Q: The target is a GFA family protein from Rhizobium, possibly just one domain of it.

Target sequence: MEGVDEDRGSCRCGQVTLKVKSRPLMTMACHCKGCQRMTASAYSLSALFPDDCVEITGLVPVIGGMHGELRHHFCPQCLSWIFTRAEMMGPLINIRATMLDSTAELAPFIETCVAEKLPWVTVPARHSYAQFPLMEDFPKLMGEFAETCA

Starting minibinder sequence: QKEMTREEMREELKIRYKRLKEIRRRIRNGEPVSEEELRQVRIDRPLLLFVASNSAAFDDIFAQ

Predicted complex (target, then binder):
């Protein structure tokens, strides 16, 4: 991660492109059934960034999935789930890590909903939760992640 | 207790989201907001996004 001054990415068809100018604040895997269905895969892998460190260009993403204040953004052409924002919830953006070229370096640090994990999946997360960590532990986990990447 | 269940996390998110919405309503309407309330917003906003954007388990809370 230290060597990533700029990382790039795109949706499956290449029509929405990303440029990321920082290391992530956290990497996470969620095994819940909702995430399995939204990704059509075993789990959702995401990386959290400051919003001002991410540029989104190309086609304008459409909002989909279950939404309201939590806005999931998809490529309008290929329907790749690319990122999530919520205006009310601050200046952060959660990117689906596989949309970034550096995904091999974005192993999940935390995994949640392991109770719903497919039995044949193994994820190398440092912290595993059958459901979720304590709310009060999130700042500590972010701090630990930052130290691990330093 | 070292973990929260989905239902415990759901309830915690509802409480924090309701508080955030109310504080935002007061700001929008020109009503007074204390320094303590502004501090709570600064703490709650990134936590809500962090949890909610990671897991589809809670999308319904924010759709209403």
């Amino acid at each position: 991660m230290e060597g990533v001054d700029e990382d790039r990415g795109s949706c499956r068809c290449g029509q929405v492109t990303l440029k990321v100018k920082s290391r992530p604040l956290m990497t996470m895997a969620c095994h819940c059934k909702g995430c399995q269905r939204m990704t059509a895969s075993a789990y959702s892998l995401s990386a959290l960034f400051p919003d001002d460190c991410v540029e989104i260009t190309g086609l304008v993403p459409v909002i989909g999935g279950m939404h309201g204040e939590l806005r999931h953004h998809f490529c309008p052409q290929c329907l790749s789930w690319i990122f999530t924002r919520a205006e009310m919830m601050g200046p952060l953006i959660n990117i689906r890590a596989t949309m970034l070229d550096s995904t091999a370096e974005l192993a999940p640090f935390i995994e949640t909903c392991v109770a719903e994990k497919l039995p044949w999946v193994t994820v190398p997360a440092r912290h595993s939760y059958a459901q979720f960590p304590l709310m009060e532990d999130f700042p500590k986990l972010m701090g630990e992640f930052a130290e691990t990447c330093a | 207790q070292k973990e929260m269940t989905r239902e415990e996390m759901r309830e915690e998110l509802k409480i924090r989201y309701k508080r955030l919405k109310e504080i935002r309503r007061r700001i929008r309407n020109g009503e007074p907001v204390s320094e303590e309330e502004l501090r709570q917003v600064r703490i709650d906003r990134p936590l809500l996004l962090f949890v909610a954007s990671n897991s589809a388990a809670f999308d319904d809370i924010f759709a209403q």

A: All structures and binding effects discussed here are computed predictions, not measurements.

Q: The first design gives the binder p.Lys2Gln, p.Ser55Asp, p.Ala56Thr and p.Phe58Tyr. Lys2 grazes target Tyr129 and Leu134, loop residue Ser55 touches target Cys30 and Phe132, Ala56 meets target Gly34 and Cys35, and Phe58 rests on target Phe132. Is predicted binding tighter, looser or the same?

A: Looser, so the starting sequence remains the template, the best design so far. Gln2 packs on target Leu134 and Tyr58 keeps Phe132, but Asp55 only grazes Cys35 and Thr56 retains just Gly34. Charge and polarity may suit this largely nonpolar patch poorly.

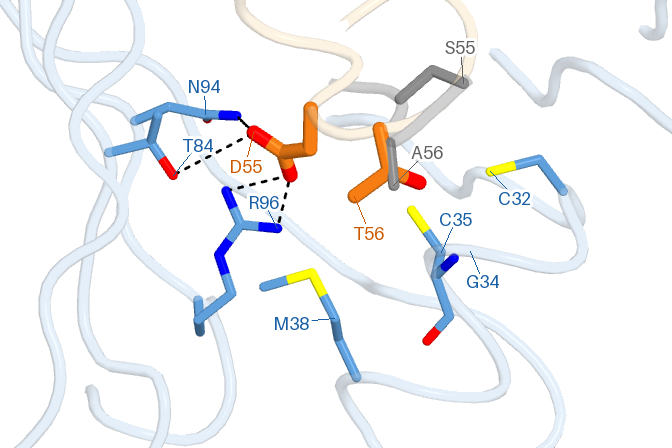
Binder replacements p.Ser55Asp and p.Ala56Thr near target Gly34 and Cys35, with old side chains gray, new ones orange and target residues blue. In every panel, a dashed line is a polar contact in that particular model; only those that persist from model to model count as bonds in the text.

Q: Binder Tyr17, in helix 1, lies against target Glu69 and Met88. Does p.Tyr17Lys, with p.Ser55Val, undermine the template's predicted binding?

A: Yes, it does. Lys17 keeps both partners and forms a salt bridge with Glu69, while Val55 trades target Cys30 and Phe132 for His72 and Thr84. The displacement at 55 may outweigh the new charge pair.

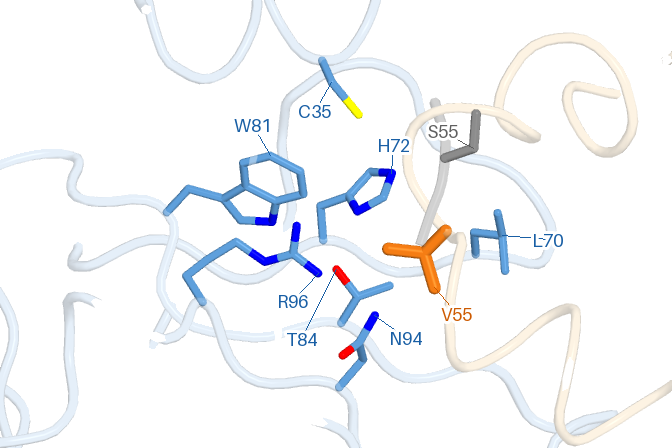
Binder p.Ser55Val with target His72 and Thr84.

Q: Binder Leu20 touches target Met88, and Asp59, in helix 3, packs on target Met66 and hydrogen-bonds to His72. Are p.Leu20Gln and p.Asp59Asn tolerated without loss of predicted affinity?

A: No, some is lost. Asn59 keeps those contacts and adds hydrogen bonds to the backbone of target Gly65 and Met66, but Gln20 has no stable partner. Losing either the hydrophobic contact or the negative charge could be responsible.

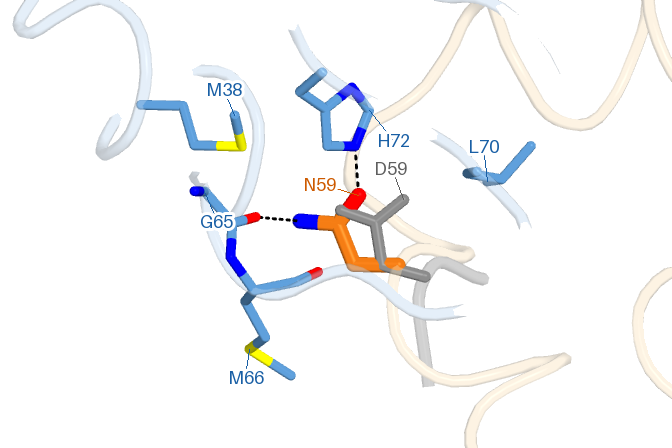
Binder p.Asp59Asn with target Gly65, Met66 and His72.

Q: Binder Arg6 forms a salt bridge with target Glu116 and contacts Gln131 and Phe132; binder Ala52 touches target Leu70. Should I expect p.Arg6Trp and p.Ala52Val to boost binding?

A: No, expect a decline. Trp6 stays against Gln131 and Phe132, and Val52 against Leu70. The salt bridge disappears, and the added bulk apparently does not compensate.

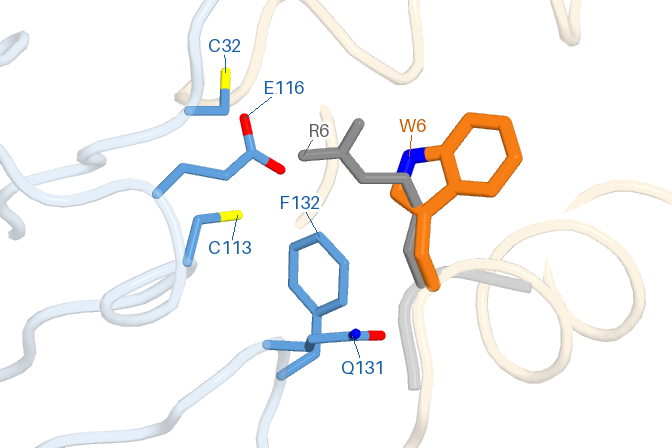
Binder p.Arg6Trp with target Glu116, Gln131 and Phe132.

Q: Binder Thr5 rests on target Gln131, and Arg24 on target Met88. What is the predicted verdict on p.Thr5Gln with p.Arg24Phe?

A: Looser. The binder cannot be placed with confidence, so there are no reliable contacts to explain why.

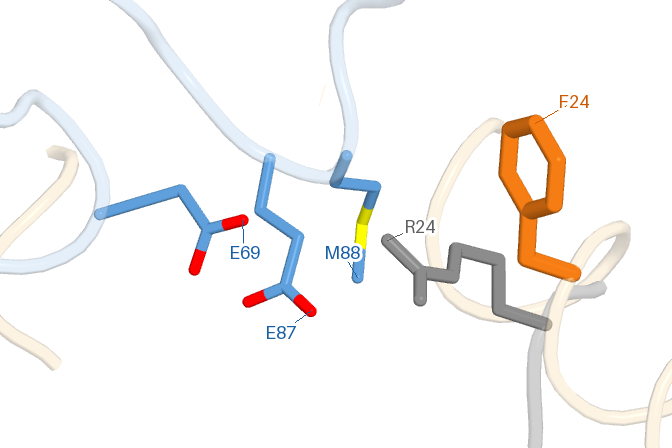
Binder p.Arg24Phe near target Glu69, Glu87 and Met88.

Q: Binder Lys21 touches target Met88. Ser53, in helix 2, packs on target Thr84 and hydrogen-bonds with Asn94 and Arg96. Do p.Lys21Gln and p.Ser53Lys undermine the modelled binding?

A: Yes, severely, and no dependable binding position emerges. A long, positive lysine plausibly cannot fit where serine nestles against the target's strands, close to an arginine.

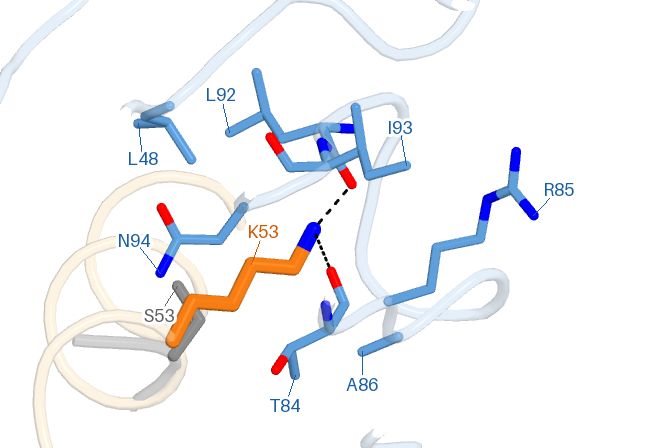
Binder p.Ser53Lys near target Thr84 and Asn94.

Q: Binder Asn54 packs on target Met28 and hydrogen-bonds to Thr112. Is p.Asn54Thr tolerated alongside p.Thr5Lys, at the contact with target Gln131?

A: No, predicted affinity falls. Lys5 keeps Gln131, but Thr54 only brushes target Met28, Cys30 and Cys35. Threonine may be too short to reach the hydrogen-bond partner.

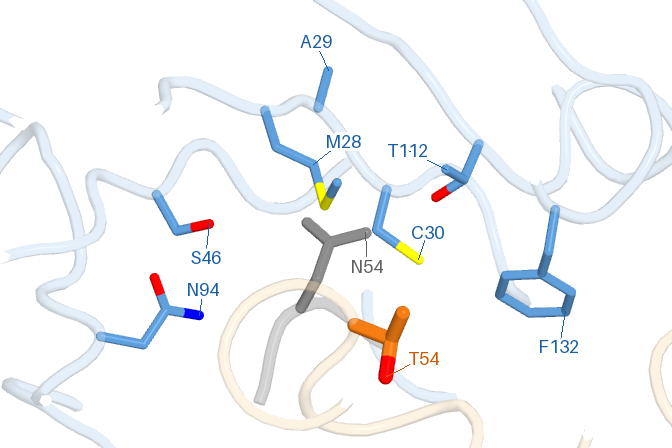
Binder p.Asn54Thr with target Met28, Cys30 and Thr112.

Q: Binder Arg45 hydrogen-bonds to the backbone of target Met88 and packs on Met89 and Gly90. Should I expect a boost from p.Arg45Leu with p.Arg6Tyr, p.Ala52Arg and p.Ser53Pro, whose original residues meet target Glu116, Leu70 and Asn94 respectively?

A: No, expect a steep decline, with the binder's placement uncertain. Proline lacks a backbone NH and disrupts helices, and tyrosine cannot form the salt bridge, but any of the replacements could contribute.

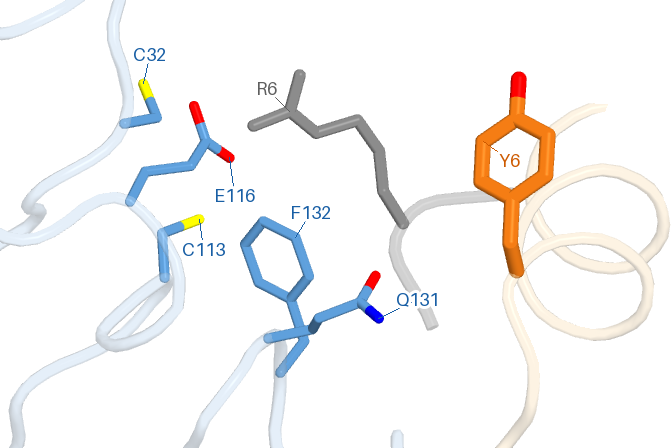
Binder p.Arg6Tyr, overlaid on the template's pose, near target Glu116, Gln131 and Phe132.

Q: Now take p.Arg45Gln, at that same contact with target Met88, and p.Ala56Val, beside target Gly34 and Cys35. Tighter, looser or the same in the prediction?

A: Tighter, and this design becomes the template. Gln45 preserves arginine's contacts, including the hydrogen bond. Val56 keeps both partners and also reaches target Met38 and Trp81. It probably fills a hydrophobic recess; the similarly shaped but polar threonine did not make those contacts.

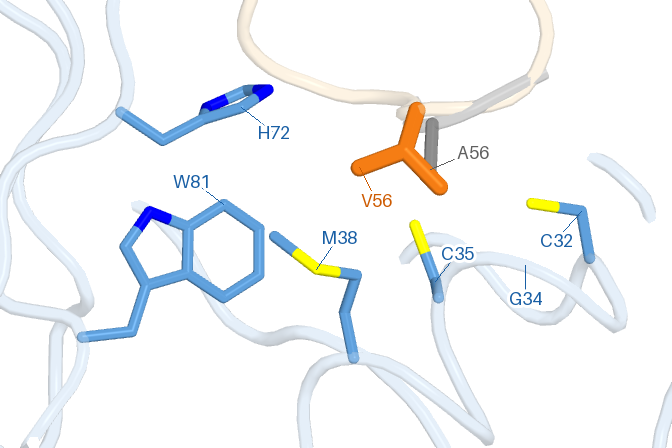
Binder p.Ala56Val with target Gly34, Cys35, Met38 and Trp81.

Q: Binder Lys2 grazes target Leu134, Tyr17 touches target Glu69, Met88 and Met89, and Asp59 bonds to target His72. Phe62 packs on target Leu70 and Met89, its backbone bonded to that of Glu69. Do p.Lys2Gln, p.Tyr17Phe, p.Asp59Glu and p.Phe62Met undermine predicted binding?

A: Yes, and the binder shifts on the target. Gln2 makes only glancing contacts, Phe17 retains just Met88, and Glu59 holds His72. Met62 has no lasting contact, suggesting that the ring helps anchor helix 3.

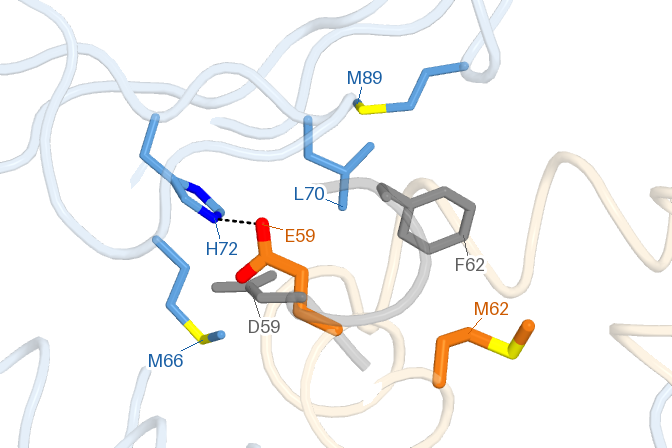
Binder p.Asp59Glu and p.Phe62Met with target Met66, Leu70, His72 and Met89.

Q: In this template, binder Leu49 touches target Met89 and Leu92, while Asn54 packs on target Met28 and hydrogen-bonds to Ser46 and Asn94. Are p.Leu49Phe and p.Asn54His tolerated?

A: Yes, and predicted affinity even improves, so both enter the template. Phe49 keeps its partners and adds target Leu48, Leu70, Thr84, Arg85, Ala86, Ile93 and Asn94. His54 lies along target Met28, Ala29 and Cys30 and hydrogen-bonds to Thr112. Both rings seem to fill spare room, though their contributions are not separated.

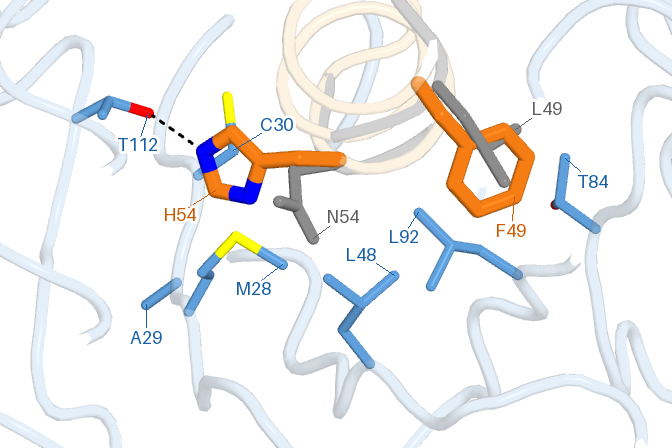
Binder p.Leu49Phe and p.Asn54His with target Met28, Cys30, Thr84, Leu92 and Thr112.

Q: Binder Ile15 has no regular partner, Tyr17 now touches target Glu69 and Met89, Pro46 skims target Met89 and Leu92, and Ala57 skims target Cys32. Should I expect a boost from p.Ile15Lys, p.Tyr17Phe, p.Pro46Leu and p.Ala57Met?

A: Yes, a boost is likely, and all are carried forward. Leu46 reaches target Met142, and Met57 packs on target Cys32 and Phe132. Phe17 meets target Glu69 and Met88, while Lys15 stays clear of the interface. The longer hydrophobic side chains at 46 and 57 are plausible contributors; Phe17 also appeared in a design predicted to be weaker.

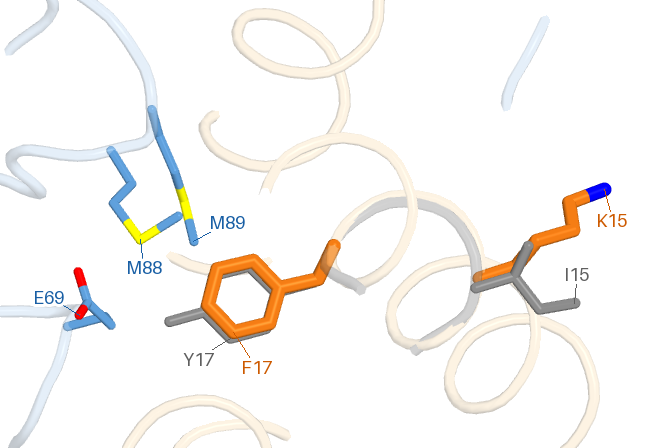
Binder p.Tyr17Phe and p.Ile15Lys, with target Glu69, Met88 and Met89.

Q: Binder Leu46 now rests on target Met142, and Ser55 on target Phe132. What is the predicted verdict on p.Leu46Thr with p.Ser55Asn?

A: Looser. Thr46 moves to target Leu92 and Asn55 to target Cys30, while binder Ser53 loses its backbone hydrogen bond to target Asn94. Lost hydrophobic reach or a disturbed loop could account for it.

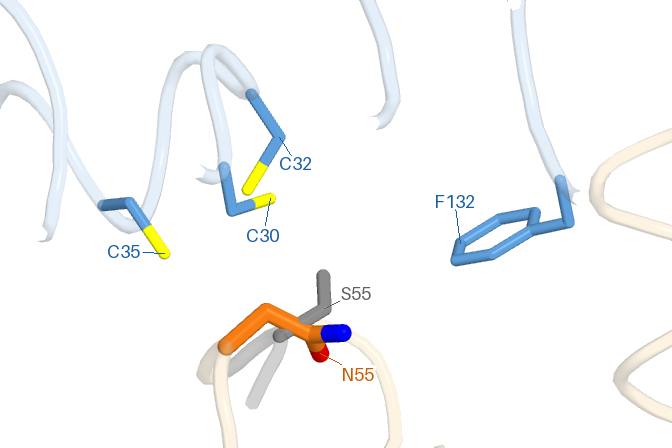
Binder p.Ser55Asn with target Cys30 and Phe132.

Q: Binder Thr5 brushes target Gln131 and Phe132, and Ala63 brushes target His67 and Gly68. Do p.Thr5Val and p.Ala63Lys undermine the template's predicted binding?

A: Yes, sharply. Val5 packs on Gln131, Lys63 remains peripheral, and the backbone bond from binder Ser53 to target Asn94 is lost. These contacts hardly explain so large a drop. Threonine may cap helix 1, which valine cannot do.

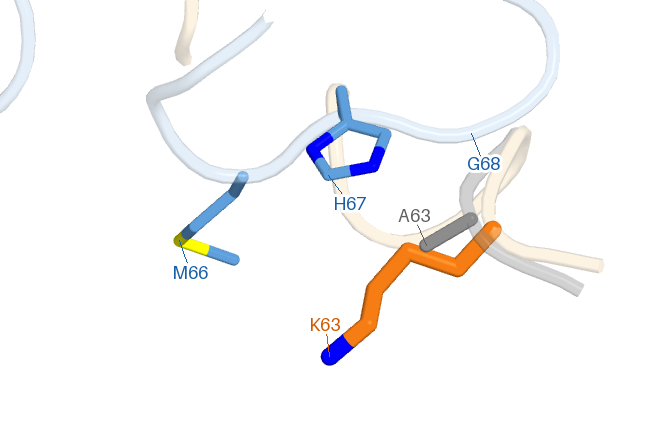
Binder p.Ala63Lys with target Met66, His67 and Gly68.

Q: Are p.Ser55Leu and p.Asp59Leu tolerated, where the binder meets target Phe132 and hydrogen-bonds to target His72 respectively?

A: No, much predicted affinity is lost. Leu55 merely grazes target Cys35. Leu59 packs on target Met66 and Leu70 but gives up His72, so hydrophobic packing seems a poor substitute for that polar contact.

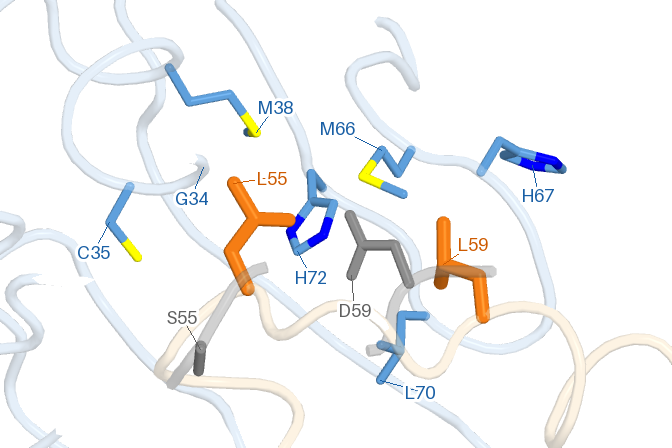
Binder p.Ser55Leu and p.Asp59Leu with target Cys35, Met66, Leu70 and His72.

Q: Binder Glu12 and Arg16 both lie against target Met135. Should I expect p.Glu12Gln and p.Arg16Glu to boost binding?

A: No, expect a decline. Gln12 keeps Met135, but Glu16 loses it, as do binder Met9 and Val51. Arginine's long aliphatic stem may help enclose this methionine.

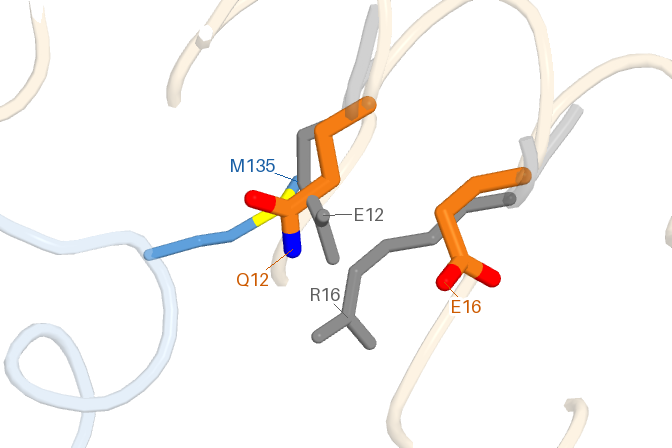
Binder p.Glu12Gln and p.Arg16Glu with target Met135.

Q: Binder Ser55 and Met57 share target Phe132, and Met57 also touches target Cys32. With p.Ser55Lys and p.Met57Phe, is predicted binding tighter, looser or the same?

A: Much looser. Both keep their partners; Lys55 adds target Cys30 and a hydrogen bond to Thr112, and Phe57 adds target Cys113. However, binder His54 loses target Ala29 and its backbone bond to Ser44. The extra bulk may crowd a neighbor that already fits well.

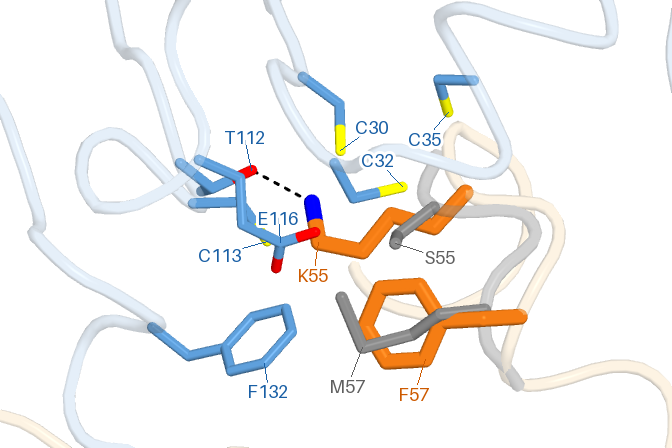
Binder p.Ser55Lys and p.Met57Phe with target Cys30, Cys32, Thr112, Cys113 and Phe132.

Q: Binder Lys21 touches target Met88, and Phe49 sits in the pocket around target Thr84, Ala86 and Leu92. Do p.Lys21Asn and p.Phe49Ile undermine predicted binding?

A: Yes. Asn21 scarcely reaches Met88, and Ile49 retains only Ala86 and Leu92. Like leucine before it, isoleucine appears too small to fill the pocket.

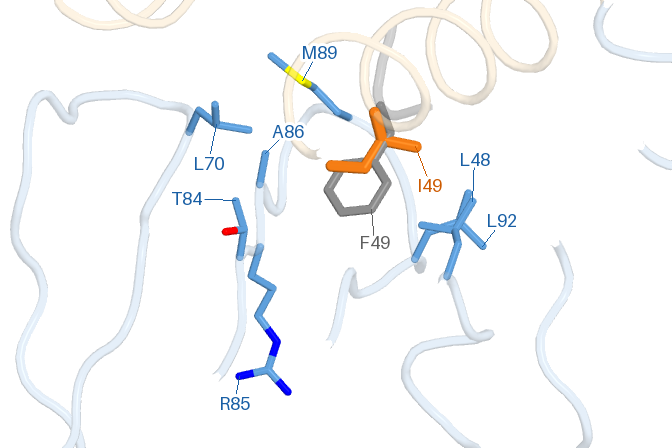
Binder p.Phe49Ile with target Thr84, Ala86, Met89 and Leu92.

Q: Which design is best overall?

A: The template carrying p.Ile15Lys, p.Tyr17Phe, p.Arg45Gln, p.Pro46Leu, p.Leu49Phe, p.Asn54His, p.Ala56Val and p.Ala57Met. It is predicted to bind far better than the starting design, with a confidently modelled interface.

Final sequence: QKEMTREEMREELKKRFKRLKEIRRRIRNGEPVSEEELRQVRIDQLLLFFVASHSVMFDDIFAQ

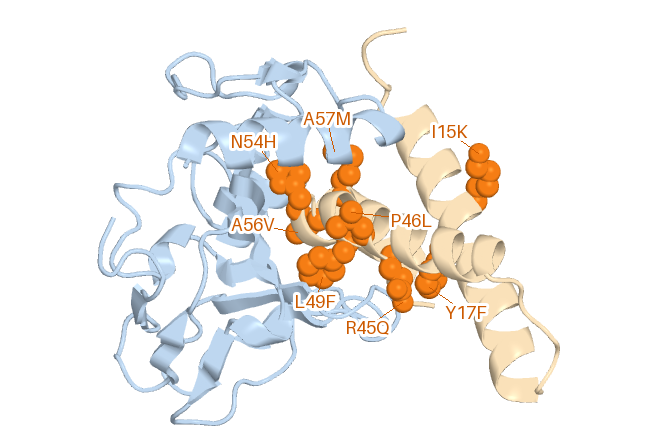
The final complex, with the target pale blue, the binder pale orange and side chains that differ from the start as orange spheres.

Q: What does this target want from a binder?

A: The predictions favor hydrophobic side chains sized to their sites, although replacements always came in groups, so individual credit is inferred. Binder position 49 suits an aromatic ring against the target's strands, next to Phe50 on target Met26, Phe138 and Met142. Val56 reaches target Met38 and Trp81, Leu46 covers Met142, Met57 covers Cys32 and Phe132, and Phe62 rests on Leu70 and Met89. Long side chains on helix 1 flank target Met88 and Met135.

They also favor specific polar pairings: binder Arg6 with target Glu116, Gln45 with the Met88 backbone, Ser53 with Asn94, His54 with Thr112, and Asp59 with His72.

They disfavor lysine or proline at binder position 53, shorter side chains at 16 or 49, and giving up Thr5, Asp59 or Phe62. Position 55 seems best left small, since every design replacing its serine is predicted to bind more weakly, even when the new residue gains contacts.